# Mutating a minibinder against an Mth938-like domain-containing protein

The starting design is a 93-residue minibinder that rests two helices against loops and a neighboring strand of its target, an Mth938-like domain-containing protein.

Target sequence: MVRIDSTTFGEIKIDGKVYYSDVIVWWDGRVEYREKSHVFAVDEYAKIAKEKPDCIVVGTGQAGVVRLEPQVLDLAREQGIEIFTEKSPKAIEIFNAFVKEGKRAVAVIHVTC

Starting design: HHFSEEEFLRYLQFVQDAYRVIARMPEEEFEDAIEDFLIYLEVMTGEPATEREFEEVLRDLIEHKRAGEDAKAAKRLARRWLVRFLRRHGALQ

This is the structural model for those sequences.
Amino acid sequence: MVRIDSTTFGEIKIDGKVYYSDVIVWWDGRVEYREKSHVFAVDEYAKIAKEKPDCIVVGTGQAGVVRLEPQVLDLAREQGIEIFTEKSPKAIEIFNAFVKEGKRAVAVIHVTC
Amino acid sequence: HHFSEEEFLRYLQFVQDAYRVIARMPEEEFEDAIEDFLIYLEVMTGEPATEREFEEVLRDLIEHKRAGEDAKAAKRLARRWLVRFLRRHGALQ
Repeated sequence: MVRIDSTTFGEIKIDGKVYYSDVIVWWDGRVEYREKSHVFAVDEYAKIAKEKPDCIVVGTGQAGVVRLEPQVLDLAREQGIEIFTEKSPKAIEIFNAFVKEGKRAVAVIHVTC
Repeated sequence: HHFSEEEFLRYLQFVQDAYRVIARMPEEEFEDAIEDFLIYLEVMTGEPATEREFEEVLRDLIEHKRAGEDAKAAKRLARRWLVRFLRRHGALQ
């Protein structure tokens, strides 16, 4: 069972391993590099949505600077995918809770501002 | 603008942590990470960094990493940079 242990500015610890980049974390334990962006855009959403998650948890950074393109919310509603948006320290708590419940959760985490 | 000792210590902790963390990244990530560091510092201090100040952080971190210096050296660089930043912005007397 994957767990995101902690995040502070510029770093995130996942299953005891420290990463120094933005990440996508999947319910099955996959961790992928995410190219830094202050926008969660439709093209990135679409790649995640192809795997039909139950929910996407967006960590908007330590200061919450990440914005979602409005079309993401519309598409997620149409496709039955719940989206949660929180500053990254709170977002990882939400992701961990969903994984523990057995949900197919995906965390999209911005680790800096 | 003037900061209390308590505010200064909070900013110092953040800048020292940012120097430590960014130095561990591959050098090709430094510019993007420093941009975000300065955005967050502006949120904390109310003071936007200049291009000169960005370049100073970049130089500090590249030289530190290539020299193989330790975390104590990074903390000294971070403190020196922060004091200079605050003085230029009229925040230290």

From helix 1, the binder's F14 and A18 touch target F9, and V21 covers target G10 and E11. Binder R20 forms a salt bridge with target E11, while R24 leans on target Y20 and hydrogen-bonds to it. From helix 2, D32 meets target K36, F37 meets target F9, I39 meets target C113, and Y40 reaches target Q62 and A63. Binder D36 sits among several target loops.

All structures and effects here are computed predictions, with nothing measured in a lab. Each candidate is made from the best design so far, the incumbent, and compared with it. Mutations always refer to the binder.

## 1. D36T

Binder D36 touches target F9, K36, T112 and C113, forming a salt bridge to that lysine and hydrogen bonds to target H38 and T112. What is D36T likely to do to binding?

Likely diminish it greatly. No reliable pose emerges, probably because threonine lacks the charge and geometry that let a carboxylate serve several polar partners.

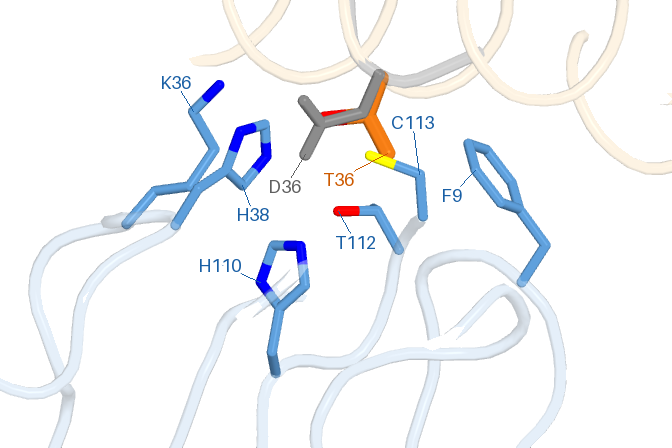
D36T overlaid on the incumbent's pose near target F9, K36, H38 and T112, with the old side chain gray, the new one orange and target residues blue. Dashes in these pictures mark polar contacts in a single prediction; the description keeps to bonds found in a majority of the models.

## 2. D36Y

An aromatic ring replaces the same aspartate beside target F9 and K36. What does D36Y do to the binder's predicted affinity?

It lowers it sharply, leaving the binder's placement uncertain. Tyrosine is uncharged, like threonine, and its bulk may also crowd the site.

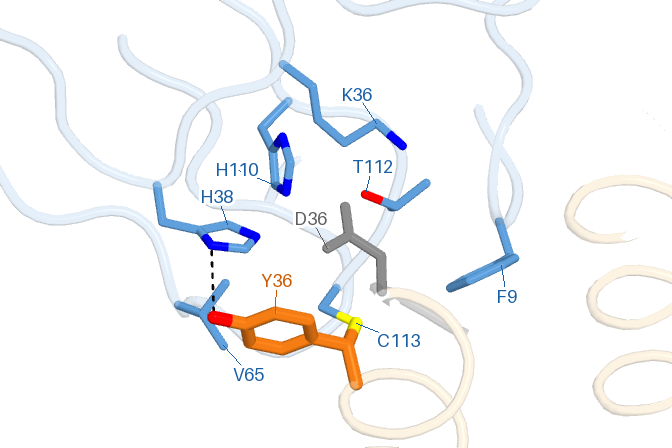
D36Y among target F9, K36, H38, T112 and C113.

## 3. R20Y/D36Y

Binder R20 pairs with target E11, and binder D36 with target K36. How does binding shift, if at all, with R20Y/D36Y?

It is predicted to shift far downward, with no dependable pose. Neither tyrosine can form a salt bridge, but D36Y is so damaging alone that the effect of R20Y cannot be read.

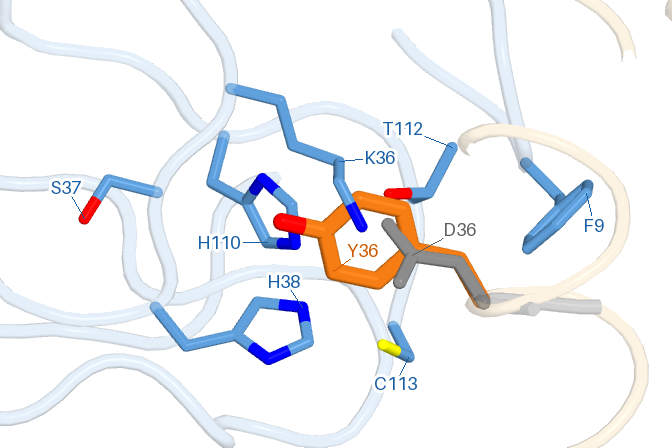
D36Y overlaid on the incumbent's pose near target F9, K36, H38 and T112.

## 4. V21E/E35Q

Binder V21 lies against target G10 and E11, while binder E35 has no lasting contact. With V21E/E35Q, would the binder hold the target more firmly?

No, much less firmly, according to the prediction, which finds no convincing arrangement. A glutamate beside target E11 plausibly brings charge repulsion to a nonpolar contact, though the two mutations are not separated.

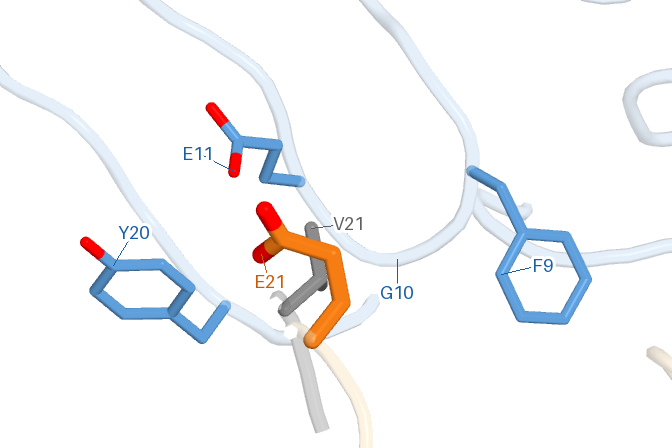
V21E beside target F9, G10, E11 and Y20.

## 5. A23V/A33R

Binder A23, on helix 1, has no regular target partner, and A33, on helix 2, only grazes target F9. What is A23V/A33R likely to do to binding?

Likely enhance it, and this candidate becomes the incumbent. Binder R33 hydrogen-bonds to the backbone of target Y20, and binder D32 gains a salt bridge to target K36. V23 still makes no lasting contact. Arginine's long reach is a plausible explanation, but a contribution from valine cannot be excluded.

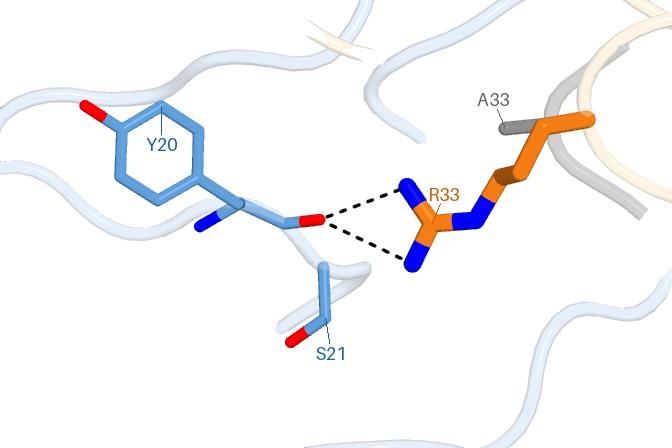
A33R with target Y20 and S21.

## 6. Y40L/V43I

In the new incumbent, Y40 contacts target F9, Q62 and A63, and V43, a turn along helix 2, touches target A63. What does Y40L/V43I do to predicted affinity?

It lowers it substantially. Binder L40 still meets target F9 and Q62 but loses target A63, which I43 only brushes. The new shapes may fit this loop poorly, and either mutation could be responsible.

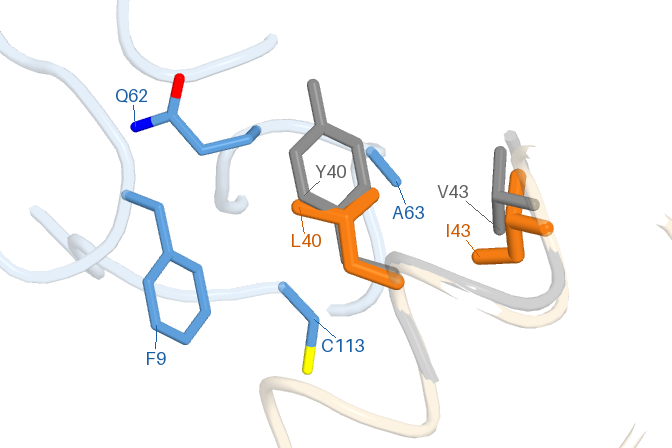
Y40L/V43I with target F9, Q62, A63 and C113.

## 7. I39Y/V43F

Binder I39 rests on target C113, and binder V43 on target A63. Which way, if any, does binding move with I39Y/V43F?

Modelled binding moves steeply downward, and the pose becomes unreliable. Two aromatic rings may be more than this face of helix 2 can accommodate.

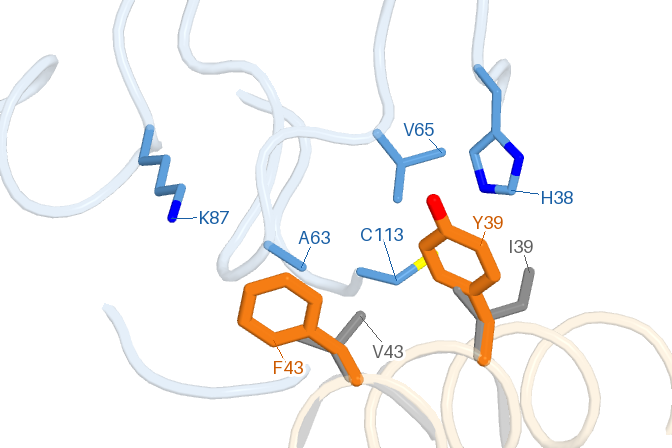
I39Y/V43F overlaid on the incumbent's pose near target H38, A63, V65 and C113.

## 8. R24W/D36Y

Binder R24 lies along target Y20, and binder D36 engages target K36, H38 and T112. Would R24W/D36Y give a firmer hold?

No, the expected hold is far weaker, with no trustworthy placement. Losing the aspartate could explain the whole drop, so this says little about tryptophan at position 24.

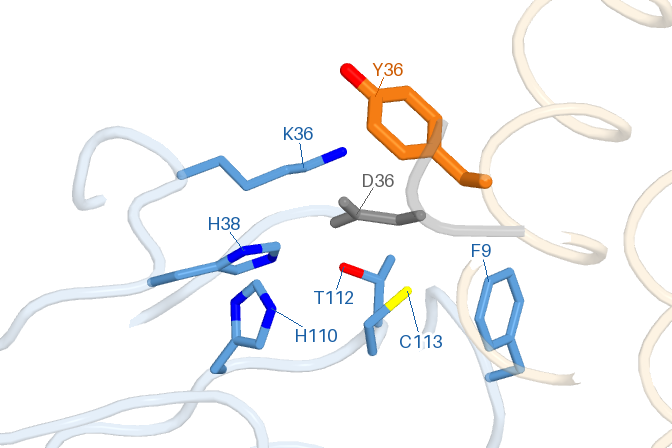
D36Y with target F9, K36, H38, T112 and C113.

## 9. E35V

Binder E35 adjoins D36 on helix 2 but does not consistently touch the target. What is E35V likely to do to binding?

Likely nothing, so the incumbent stays. Valine finds no steady partner either, which suggests that the interface does not depend on this glutamate's charge.

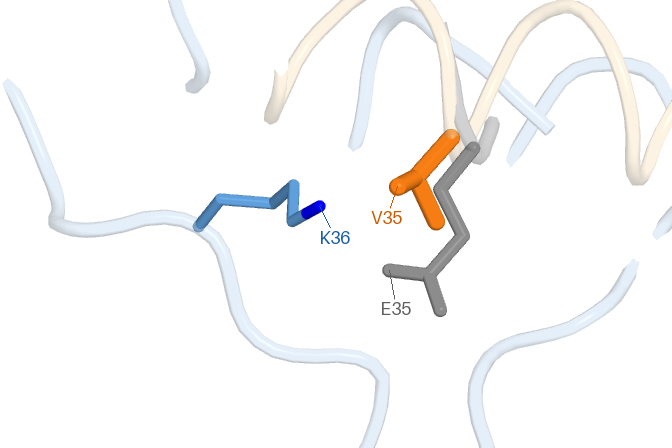
E35V near target K36.

## 10. M25E

Binder M25, in the loop after helix 1, makes only glancing contact with target Y20. What does M25E do to computed affinity?

It lowers it greatly, and the binder has no clear position on the target. So faint a contact does not explain the loss. Perhaps a charge is costly beside the ring, or methionine supports the binder's own fold.

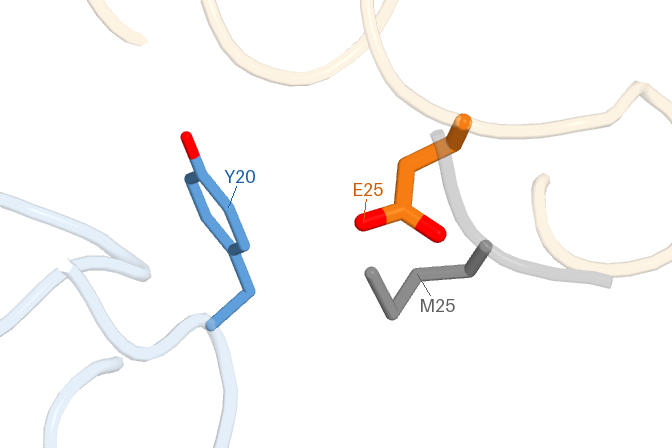
M25E beside target Y20.

## 11. R24G/I39M

Binder R24 touches target Y20, and binder I39 touches target C113. How does binding shift, if at all, with R24G/I39M?

The prediction shifts far downward and offers no reliable pose. Glycine removes a side chain and can loosen a helix, while methionine is more flexible than isoleucine. This pair alone cannot show which matters.

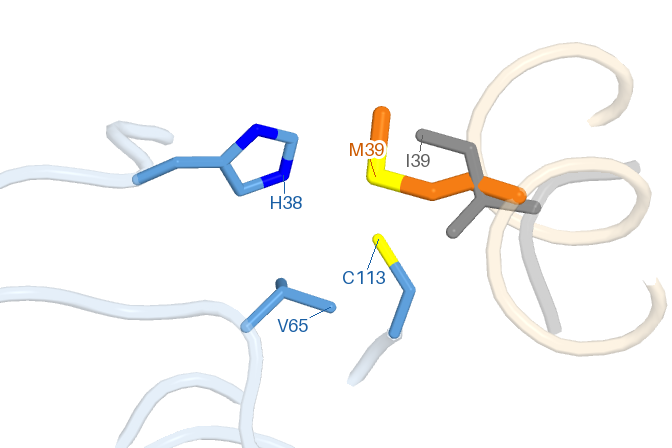
I39M with target H38, V65 and C113.

## 12. A18R

The methyl group of binder A18 sits against target F9. With A18R, would the binder grip more firmly?

No, it is predicted to grip much less firmly, without a well-defined pose. A long, charged side chain probably cannot fit where alanine lets helix 1 approach the ring.

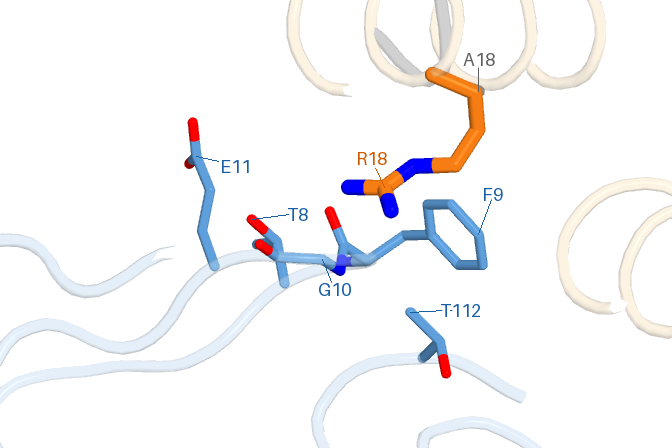
A18R overlaid on the incumbent's pose near target T8, F9, G10 and E11.

## 13. D32S

Binder D32 nestles against target K36, making a salt bridge and a backbone hydrogen bond. What is D32S likely to do to binding?

Likely very little, and it is not carried forward. Serine keeps the backbone bond and makes another hydrogen bond to target K36, while binder Y40 picks up target C113. The salt bridge seems dispensable, at least when a polar contact replaces it.

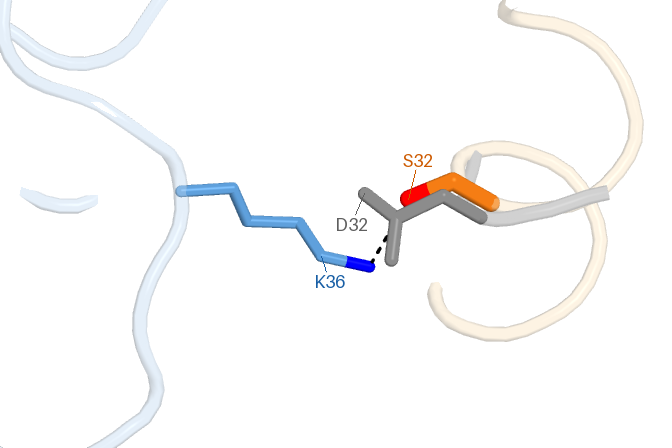
D32S beside target K36.

## 14. A18M/E35Y

Binder A18 contacts target F9, whereas binder E35 has no steady partner. What does A18M/E35Y do to predicted affinity?

It lowers it severely, leaving the arrangement in doubt. Since position 35 tolerates valine and position 18 rejects arginine, crowding by methionine is the likelier cause, although neither mutation is tested alone.

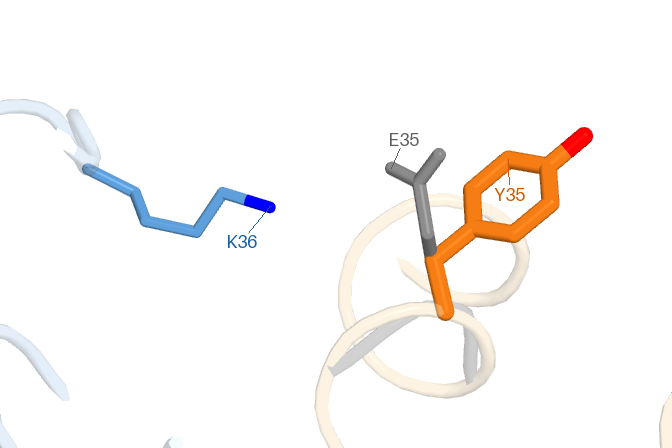
E35Y overlaid on the incumbent's pose near target K36.

## 15. D36H

The carboxylate of binder D36 links target K36, H38 and T112. Does binding shift with D36H, and in which direction?

Computed binding shifts far downward, with no credible pose. Histidine can form hydrogen bonds but, like threonine and tyrosine, does not supply the compact negative charge this site appears to need.

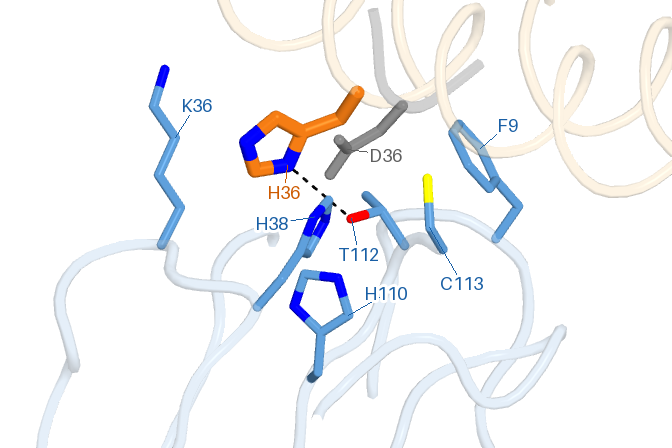
D36H among target F9, K36, H38, T112 and C113.

## 16. R24G

Binder R24 rests against target Y20 from the end of helix 1. Would R24G by itself make the binder hold on more firmly?

No, far less firmly in the prediction, and the placement is uncertain. Lost contact with the ring, a frayed helix end, or both could be the reason. R24G is enough to account for candidate 11, leaving the effect of I39M unknown.

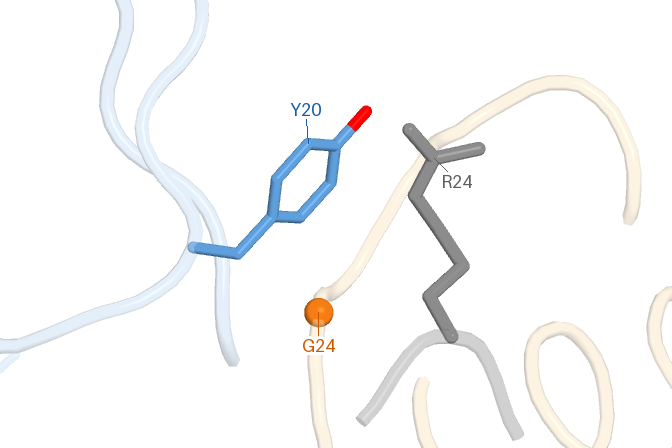
R24G overlaid on the incumbent's pose beside target Y20.

## 17. Y40A

The ring of binder Y40 spans target F9, Q62 and A63. What is Y40A likely to do to binding?

Likely enhance it greatly, making this the new incumbent. Binder A40 touches target C113, and binder I22 now reaches target F9. Meanwhile, binder D32 loses its close packing and backbone hydrogen bond with target K36, and binder D36 loses its hydrogen bond to target H38.

Removing the ring may let the helices settle more snugly around target F9. The leucine in candidate 6 may be too large to allow this, though V43I clouds that comparison.

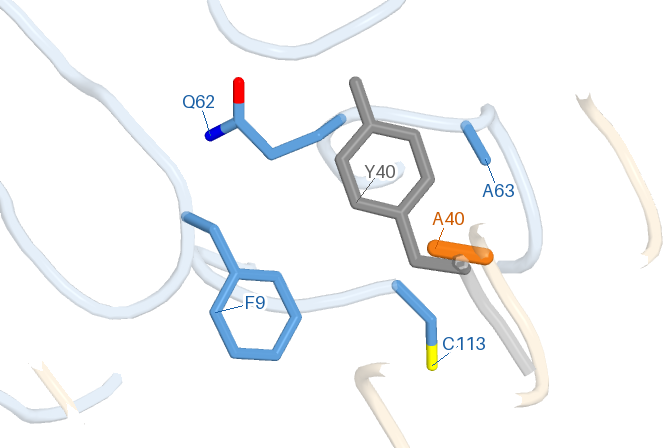
Y40A with target F9, Q62, A63 and C113.

## 18. M25L

In this incumbent, binder M25 sits against target Y20. What does M25L do to predicted affinity?

Nothing meaningful, so the incumbent stands. Leucine keeps that contact while binder R24 loses its own with target Y20. Binder F14 gains target Q62, and binder D17 gains target T8. Taken with M25E, this suggests that position 25 prefers a nonpolar side chain.

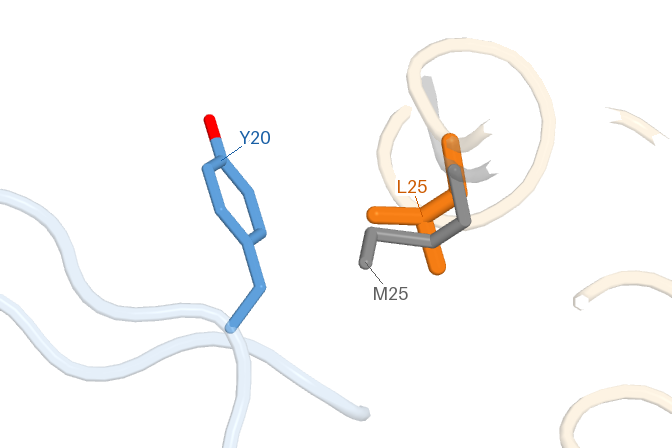
M25L beside target Y20.

## The resulting design and what the target favors

The best design is candidate 17, carrying A23V/A33R/Y40A, and it is predicted to bind far better than the start.

Final design: HHFSEEEFLRYLQFVQDAYRVIVRMPEEEFEDRIEDFLIALEVMTGEPATEREFEEVLRDLIEHKRAGEDAKAAKRLARRWLVRFLRRHGALQ

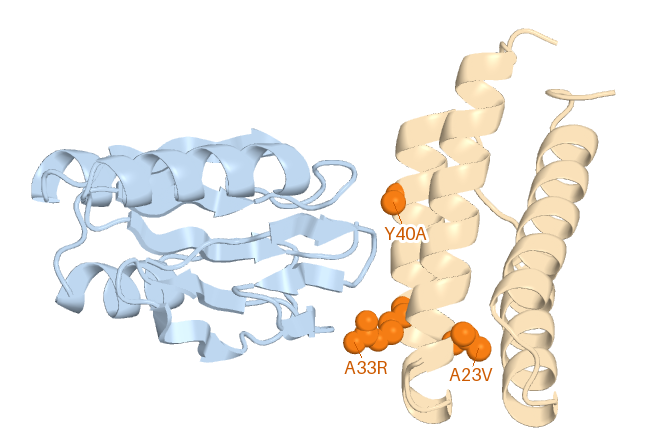
The final complex, with the target pale blue, the binder pale orange and the side chains changed by A23V/A33R/Y40A as orange spheres.

The predictions favor a nonpolar cradle for target F9, built from binder F14, A18, I22 and F37, next to an aspartate at binder position 36 that bonds with target K36 and T112. On helix 2 they favor modest side chains: I39 and A40 against target C113, and V43 against target A63.

Around target Y20, they favor binder V21, R24 and either methionine or leucine at 25. Binder R33 adds a bond to the target backbone, though its benefit is seen only alongside V23. Binder R20 keeps its salt bridge to target E11 but is never tested alone. Binder positions 32 and 35 offer some freedom, accepting serine and valine respectively.

The predictions argue against replacing binder D36, and against arginine at 18, glycine at 24 or glutamate at 25. Less certainly, because the mutations come in pairs, they disfavor an acid at 21 and added bulk at 39 and 43. Overall they favor a compact charged anchor surrounded by close nonpolar contacts, with small residues at binder positions 18 and 40.